# Design review: a minibinder for antitoxin HipB

Target, antitoxin HipB from Eubacteriales: MFSKKERVTINNKIKYYRNKKQLTQKELADRIGISERRLIEIEKNGQDPKLSNAFKIAYSLNVTVEELFRPPRKNSSETGQ

Starting binder, 89 residues: DEEDDDDIDEDDLNPEARAFAKSILRLSKDLRTIKEYRKGIRLMRRAIRSLRWYLKITKSKKKRRKARNMIAGYKYAIKQYKKKIKKLQ

Co-folded model of the target and the binder:
């Protein structure tokens, strides 16, 4: 019987701030020096970014890391873990 | 807000810190005004504060080294932004 480990996702406001600067996912990824696929994994799938990438994304979007990766509100059904 | 960040020289950066500094400075290619550079400095100082708190709570030797290299890279980038501001004044 195969046991499935629970996924951990990280909420972020990358799409919100990226759209404010009118940047595509590819353009932002190119700016910070990662692949478009890696940025999509972080932005849409909530993949945990490397420390340096988290800070580079926040800087490129003109916000703090804290604002970009603010913890989800308590009422989220998935954060109860 | 912080101590004098101008003491960081490029020759004092290890390769990882230098690479990080270069990546941050590449992100500044679009900056044109003193106001934009000042905001960049404020954001980098906030990032340094966040990394200092991260250093206090992180047990991993590898992650601590990464955070220290990022701090050094940010300090160097702040120095470059201050030079840009001075040139624009």
């Amino acid at each position: 019987m195969f046991s499935k480990k629970e996924r951990v996702t990280i909420n972020n406001k990358i799409k919100y701030y990226r759209n404010k600067k009118q940047l595509t996912q590819k353009e932002l990824a190119d700016r910070i020096g990662i692949s478009e696929r890696r940025l999509i994994e972080i932005e849409k799938n909530g993949q945990d970014p490397k420390l340096s990438n988290a800070f580079k994304i926040a800087y490129s979007l003109n916000v703090t890391v804290e604002e970009l990766f603010r913890p989800p509100r308590k009422n989220s059904s998935e954060t109860g873990q | 807000d912080e101590e004098d960040d101008d003491d960081i020289d490029e020759d004092d950066l290890n390769p990882e810190a230098r690479a990080f500094a270069k990546s941050i400075l590449r992100l500044s290619k679009d900056l044109r005004t003193i106001k934009e550079y000042r905001k960049g400095i404020r954001l980098m100082r906030r990032a340094i504060r966040s990394l200092r708190w991260y250093l206090k709570i992180t047990k991993s030797k590898k992650k601590r080294r990464k955070a220290r290299n990022m701090i050094a890279g940010y300090k160097y980038a702040i120095k470059q932004y201050k030079k840009k501001i001075k040139k624009l004044q």

The site spans the target's helical residues Arg31, Ile32, Leu51, Ser52, Phe55, Lys56, Tyr59, Ser60 and Glu66, along with loop residues Asn62, Val63 and Thr64. All three binder helices touch it. Structures and outcomes here are model predictions, with no experimental confirmation.

Each step is compared with the reference, the best design so far, which is initially the starting binder. Residues belong to the binder unless marked as the target's.

## 1. Met44 to Leu, Ser50 to Asp

Predicted binding is sharply reduced, and the model cannot place the binder reliably. In the reference's second helix, Met44 lies against target Tyr59, while Ser50 touches target Phe55 and hydrogen-bonds to target Glu66. Aspartate could repel that glutamate, though the branched leucine may also fit poorly.

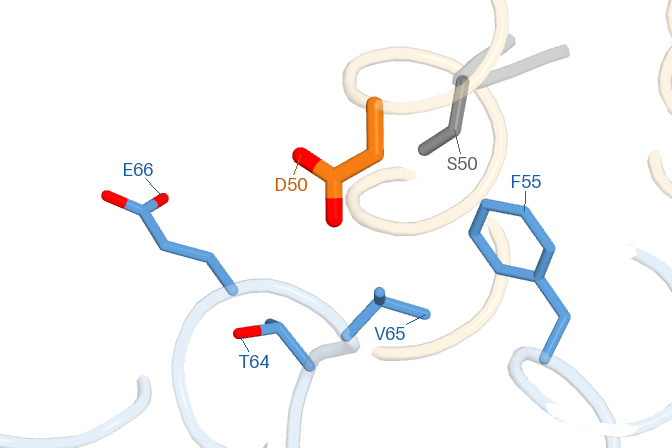
Ser50 to Asp near target Phe55 and Glu66, with the old side chain gray, the new one orange and target residues blue. Only one of the repeated predictions is pictured each time, with dashes for its possible hydrogen bonds; the discussion ignores those that don't recur across predictions.

## 2. Ser50 to Trp

This variant is far inferior by the score, with no dependable binding arrangement. Tryptophan probably crowds target Phe55 and cannot reproduce serine's hydrogen bond to target Glu66. The position appears to suit a small hydroxyl side chain.

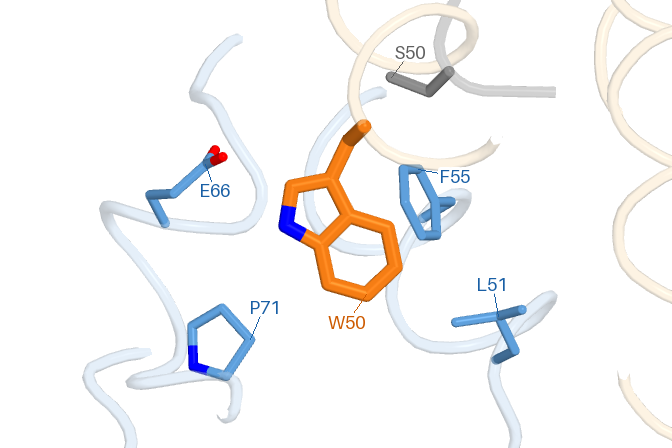
Ser50 to Trp beside target Leu51, Phe55, Glu66 and Pro71.

## 3. Ala47 to Met

The model finds this design much less likely to bind and settles on no clear complex. Ala47, in the second helix, rests directly on target Phe55. Methionine is also hydrophobic, but its length probably holds the two surfaces apart.

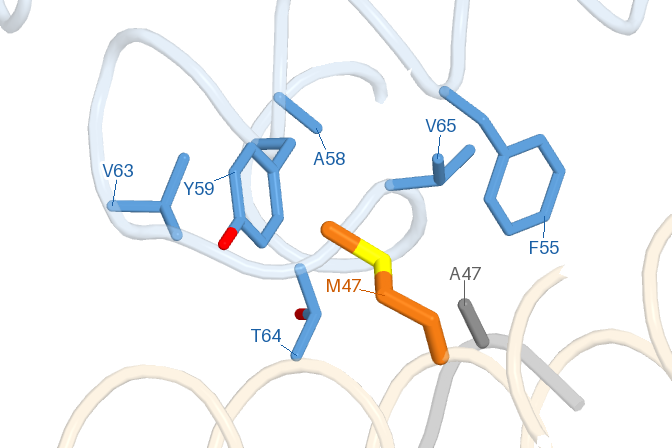
Ala47 to Met among target Phe55, Ala58, Tyr59 and Val63.

## 4. Leu43 to Thr, Ala67 to Val

Predicted binding is greatly reduced, leaving the binder's placement uncertain. Leu43 covers target Tyr59, Asn62 and Val63, while Ala67 in the third helix grazes target Leu51. Threonine offers less hydrophobic surface and valine needs more room. Both also form helices less readily, so either could be responsible.

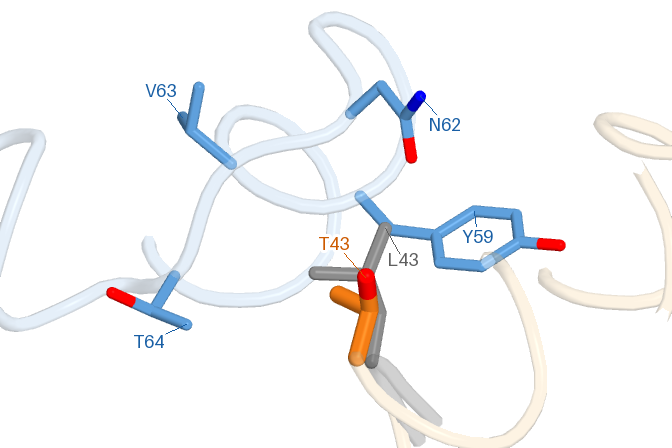
Leu43 to Thr near target Tyr59, Asn62, Val63 and Thr64.

## 5. Arg46 to His

Predicted binding is improved, and this design becomes the reference. Histidine keeps the second helix's contact with target Thr64 and adds a hydrogen bond to target Glu66. Its compact ring seems to position a donor better than the long, flexible arginine does.

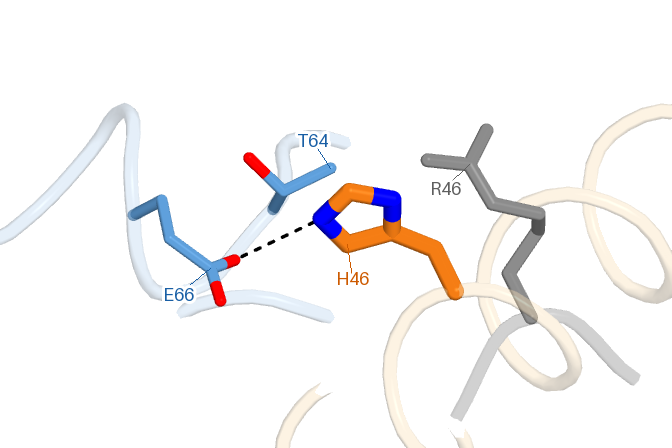
Arg46 to His beside target Thr64 and Glu66.

## 6. Asp5 to Glu, Trp53 to Arg

The pair is superior by the score, and both swaps carry forward. Trp53, in the second helix, has no lasting target contact, whereas arginine forms a salt bridge with target Glu66. That bridge is the likelier explanation, since loop position 5 has no steady contact before or after, but neither swap is tested alone.

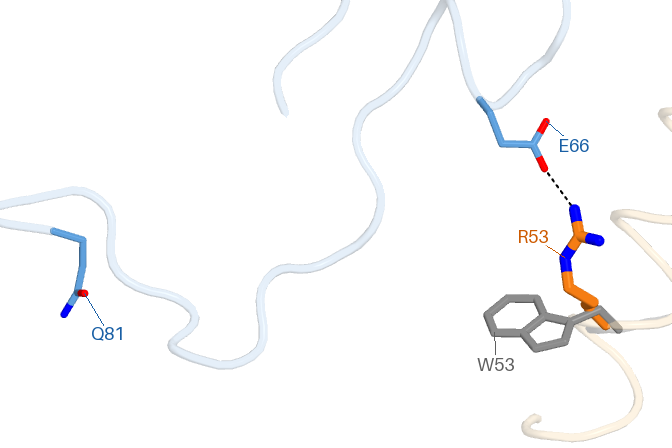
Trp53 to Arg with target Glu66 and Gln81.

## 7. Tyr54 to Asn

By the model, binding becomes far less likely, and no reliable complex emerges. The tyrosine ring on the second helix covers target Leu51. Short, polar asparagine probably leaves that hydrophobic side chain exposed.

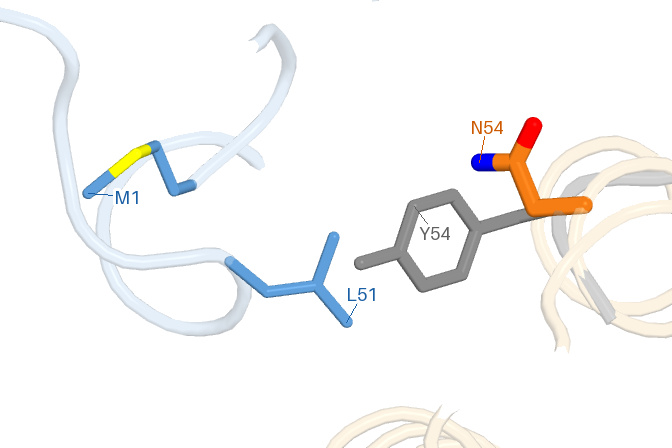
Tyr54 to Asn near target Met1 and Leu51, with the variant overlaid on the earlier pose.

## 8. Leu27 to Asp, Ala47 to Met

The result is much inferior by the score, and the binder has no well-defined position. Leu27, in the first helix, lies against target Arg31, Tyr59 and Ser60, where aspartate would replace hydrophobic contact with charge. Met47 alone already causes a large drop in step 3, so this says little about position 27.

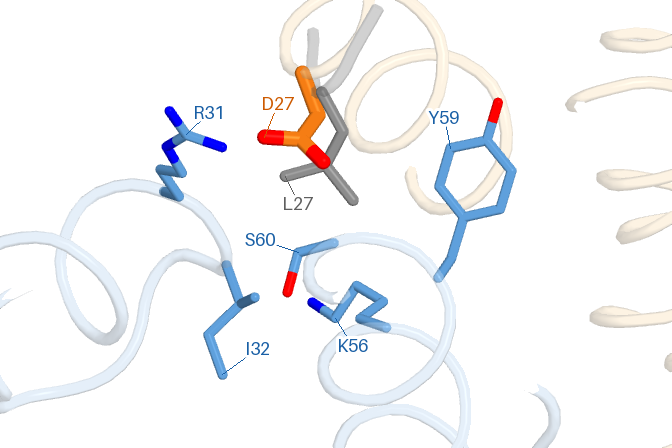
Leu27 to Asp near target Arg31, Lys56, Tyr59 and Ser60, with the variant overlaid on the earlier pose.

## 9. Lys63 to Glu, Met70 to Leu

Predicted binding is essentially unchanged, so the reference stays. In the third helix, Leu70 keeps methionine's contacts with target Leu51 and Ser52 but misses target Phe55. Glu63 brushes target Leu51, which lysine does not steadily reach here, and Ile24 gains contact with target Tyr59. These small shifts may offset one another.

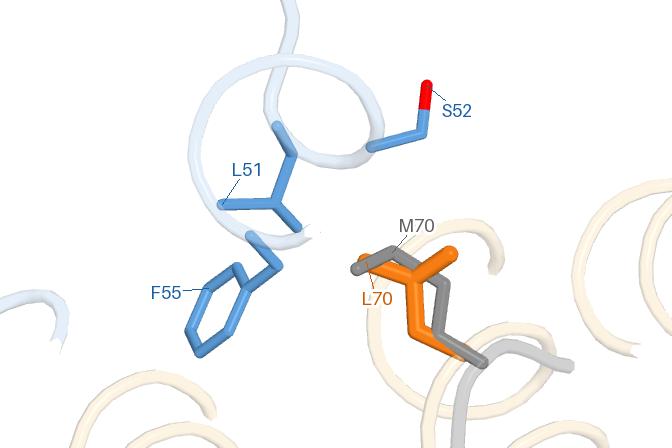
Met70 to Leu against target Leu51, Ser52 and Phe55.

## 10. Phe20 to Gln, Arg53 to Lys

Predicted binding is heavily reduced, and the binder adopts a different pose. Position 20, in the first helix, loses its contacts with target Ser52 and Lys56. Lys53 keeps the positive charge but not the salt bridge to target Glu66. Losing either the aromatic ring or arginine's broad charged tip could explain the shift.

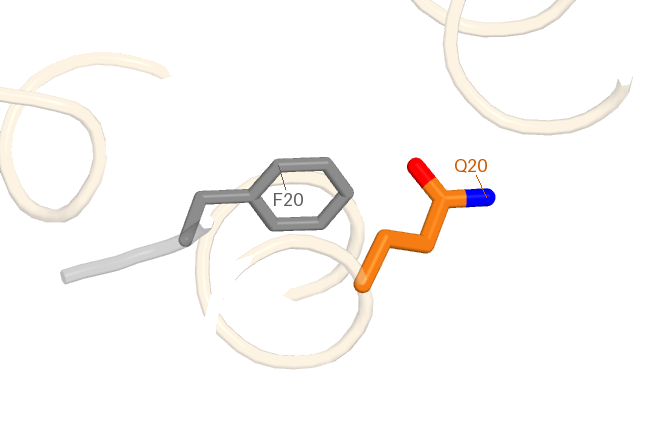
Phe20 to Gln, with the old binder overlaid on the new pose and no target residue close enough to draw.

## 11. Phe20 to Leu, Tyr81 to Arg

The model rates this pair far less likely to bind. Leu20 only skims target Lys56 and loses target Ser52. In the third helix, Arg81 gives up tyrosine's packing and hydrogen bond with target Tyr59. Ile24 and Ser28 now touch that target ring, but apparently cannot compensate for the removal of both aromatics.

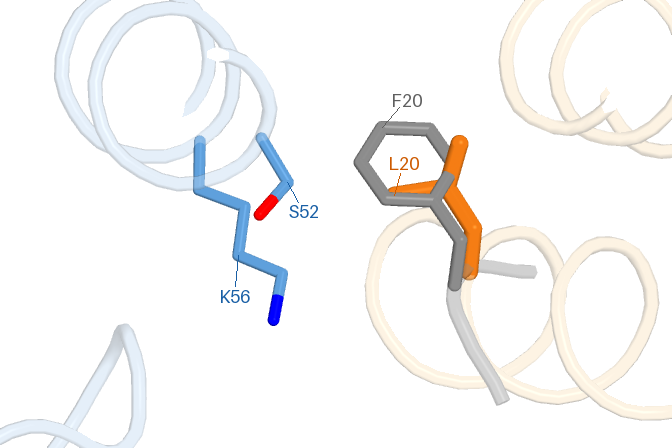
Phe20 to Leu beside target Ser52 and Lys56.

## 12. Leu43 to Met, Tyr81 to Phe

This design is superior by the score and takes over as the reference. Met43 retains target Tyr59 and Asn62 but releases target Val63. Phe81, lacking a hydroxyl, only grazes target Tyr59, which now hydrogen-bonds to Ser28 and packs against Ile24.

Meanwhile, Leu27 loses target Ser60 and Lys39 loses target Asn62. The gain may come from the first helix fitting more closely around target Tyr59, though neither swap is isolated.

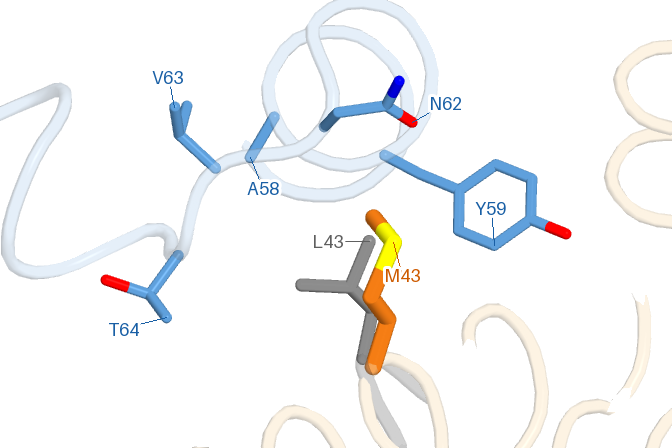
Leu43 to Met near target Tyr59, Asn62, Val63 and Thr64.

## 13. Tyr54 to His, Lys63 to Phe

Predicted binding is reduced. His54 loses tyrosine's contact with target Leu51, while Phe63 packs against that leucine, which Lys63 now only brushes. Together with step 7, this suggests that position 54 needs a large, fairly hydrophobic ring, and that cover from position 63 is no substitute.

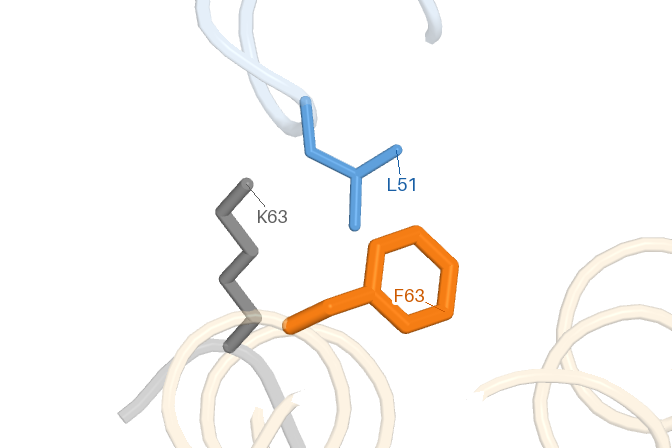
Lys63 to Phe beside target Leu51.

## 14. Ile24 to Trp, Tyr74 to Thr

By the score, the variant is far inferior. Trp24 still contacts target Tyr59, but Thr74 in the third helix no longer reaches target Phe55, and Lys66 loses target Leu51. The missing aromatic contact is a plausible cause, although the bulky tryptophan could also disturb the fit.

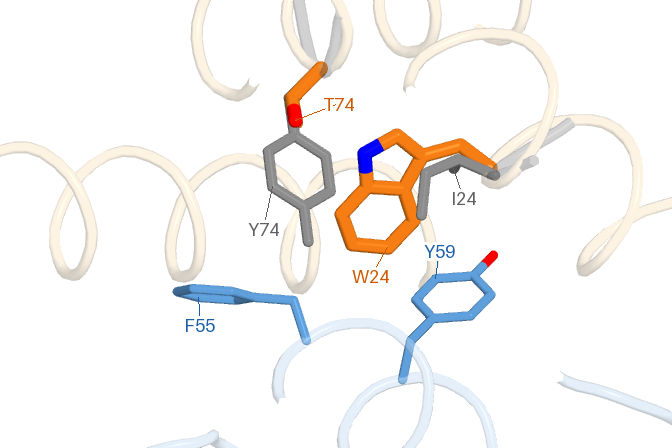
Ile24 to Trp and Tyr74 to Thr with target Phe55 and Tyr59, the old binder overlaid on the new pose.

## 15. Ala47 to Ser

Predicted binding holds about level, and the reference keeps alanine. Serine rests on target Phe55 just as alanine does. Set against the methionine result, this suggests that small size matters more here than hydrophobicity.

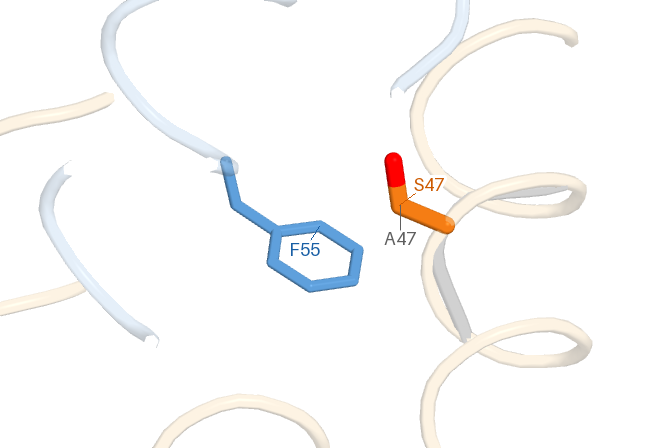
Ala47 to Ser against target Phe55, with the old binder overlaid on the new pose.

## 16. Met43 to Leu, Ala47 to Ser

The design is about as likely to bind by the model, and neither swap is kept. Ser47 still touches target Phe55. Leu43 adds target Val63 and Thr64 to methionine's contacts, and Lys39 regains target Asn62, without evident benefit. Since Ser47 alone is neutral, leucine and methionine look interchangeable, which points tentatively to Phe81 for the gain in step 12.

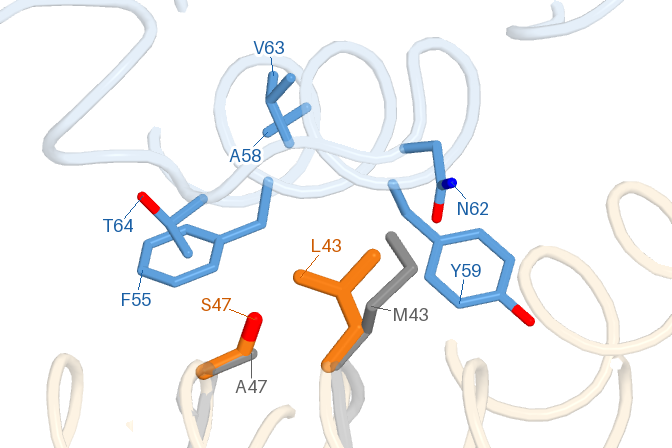
Met43 to Leu and Ala47 to Ser near target Phe55, Tyr59, Asn62, Val63 and Thr64.

## 17. Lys66 to Leu, Ala67 to Arg

Predicted binding is severely reduced, with no trustworthy placement of the binder. In the third helix, Lys66 lies along target Leu51, probably using its hydrocarbon stem, and Ala67 just touches it. Arginine may overcrowd this spot, as valine may in step 4, but both enlargements come with a second swap.

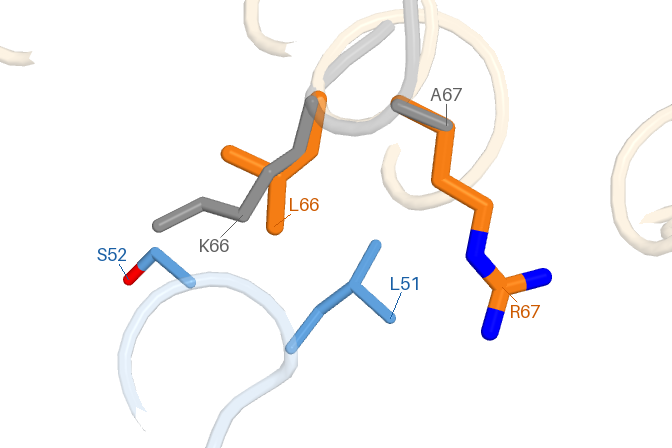
Lys66 to Leu and Ala67 to Arg near target Leu51 and Ser52, with the variant overlaid on the earlier pose.

## 18. Ala47 to Ser, Lys63 to Met

Predicted binding is roughly unchanged, and the reference stands. Ser47 maintains its contact with target Phe55, while Met63 packs against target Leu51 more fully than lysine. Extra hydrophobic contact from this position seems to add little.

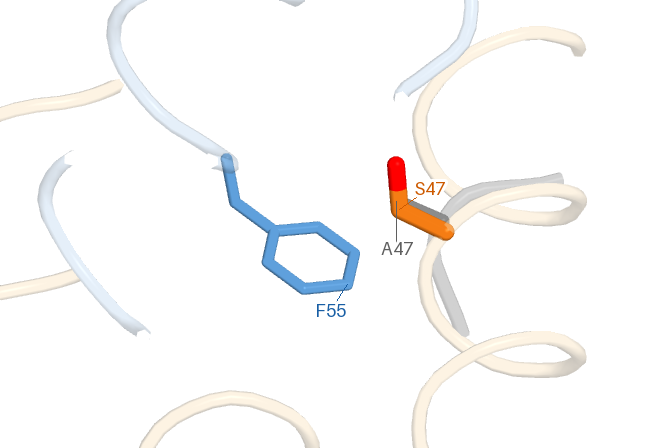
Ala47 to Ser beside target Phe55.

## The resulting design

The best design comes from step 12: DEEDEDDIDEDDLNPEARAFAKSILRLSKDLRTIKEYRKGIRMMRHAIRSLRRYLKITKSKKKRRKARNMIAGYKYAIKQFKKKIKKLQ

It carries Asp5 to Glu, Leu43 to Met, Arg46 to His, Trp53 to Arg and Tyr81 to Phe. Its predicted binding is greatly improved over the start, and the model is confident in its interface.

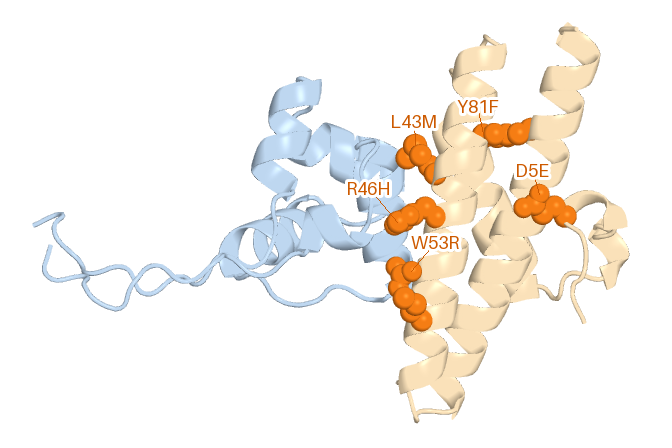
The final complex, with the target pale blue, the binder pale orange and side chains that differ from the start as orange spheres.

## What this target wants

The predictions favor hydrophobic cover over target Leu51, Phe55 and Tyr59. Tyr54, Lys66 and Met70 surround target Leu51. The binder's Leu51, Met70 and Tyr74 meet target Phe55, alongside a small alanine or serine at 47. Ile24, Leu27 and methionine or leucine at 43 pack against target Tyr59, with Ser28 supplying a hydrogen bond. Phe20 covers target Ser52 and Lys56.

Around target Glu66, the model favors hydrogen-bonding and positively charged partners: His46, Ser50 and Arg53.

The clearest things to avoid are bulk at 47 or 50 and a small polar residue at 54. Paired swaps also caution, less firmly, against an acid at 50, threonine at 43, lysine at 53, larger residues at 67 and loss of the aromatic rings at 20, 74 or 81.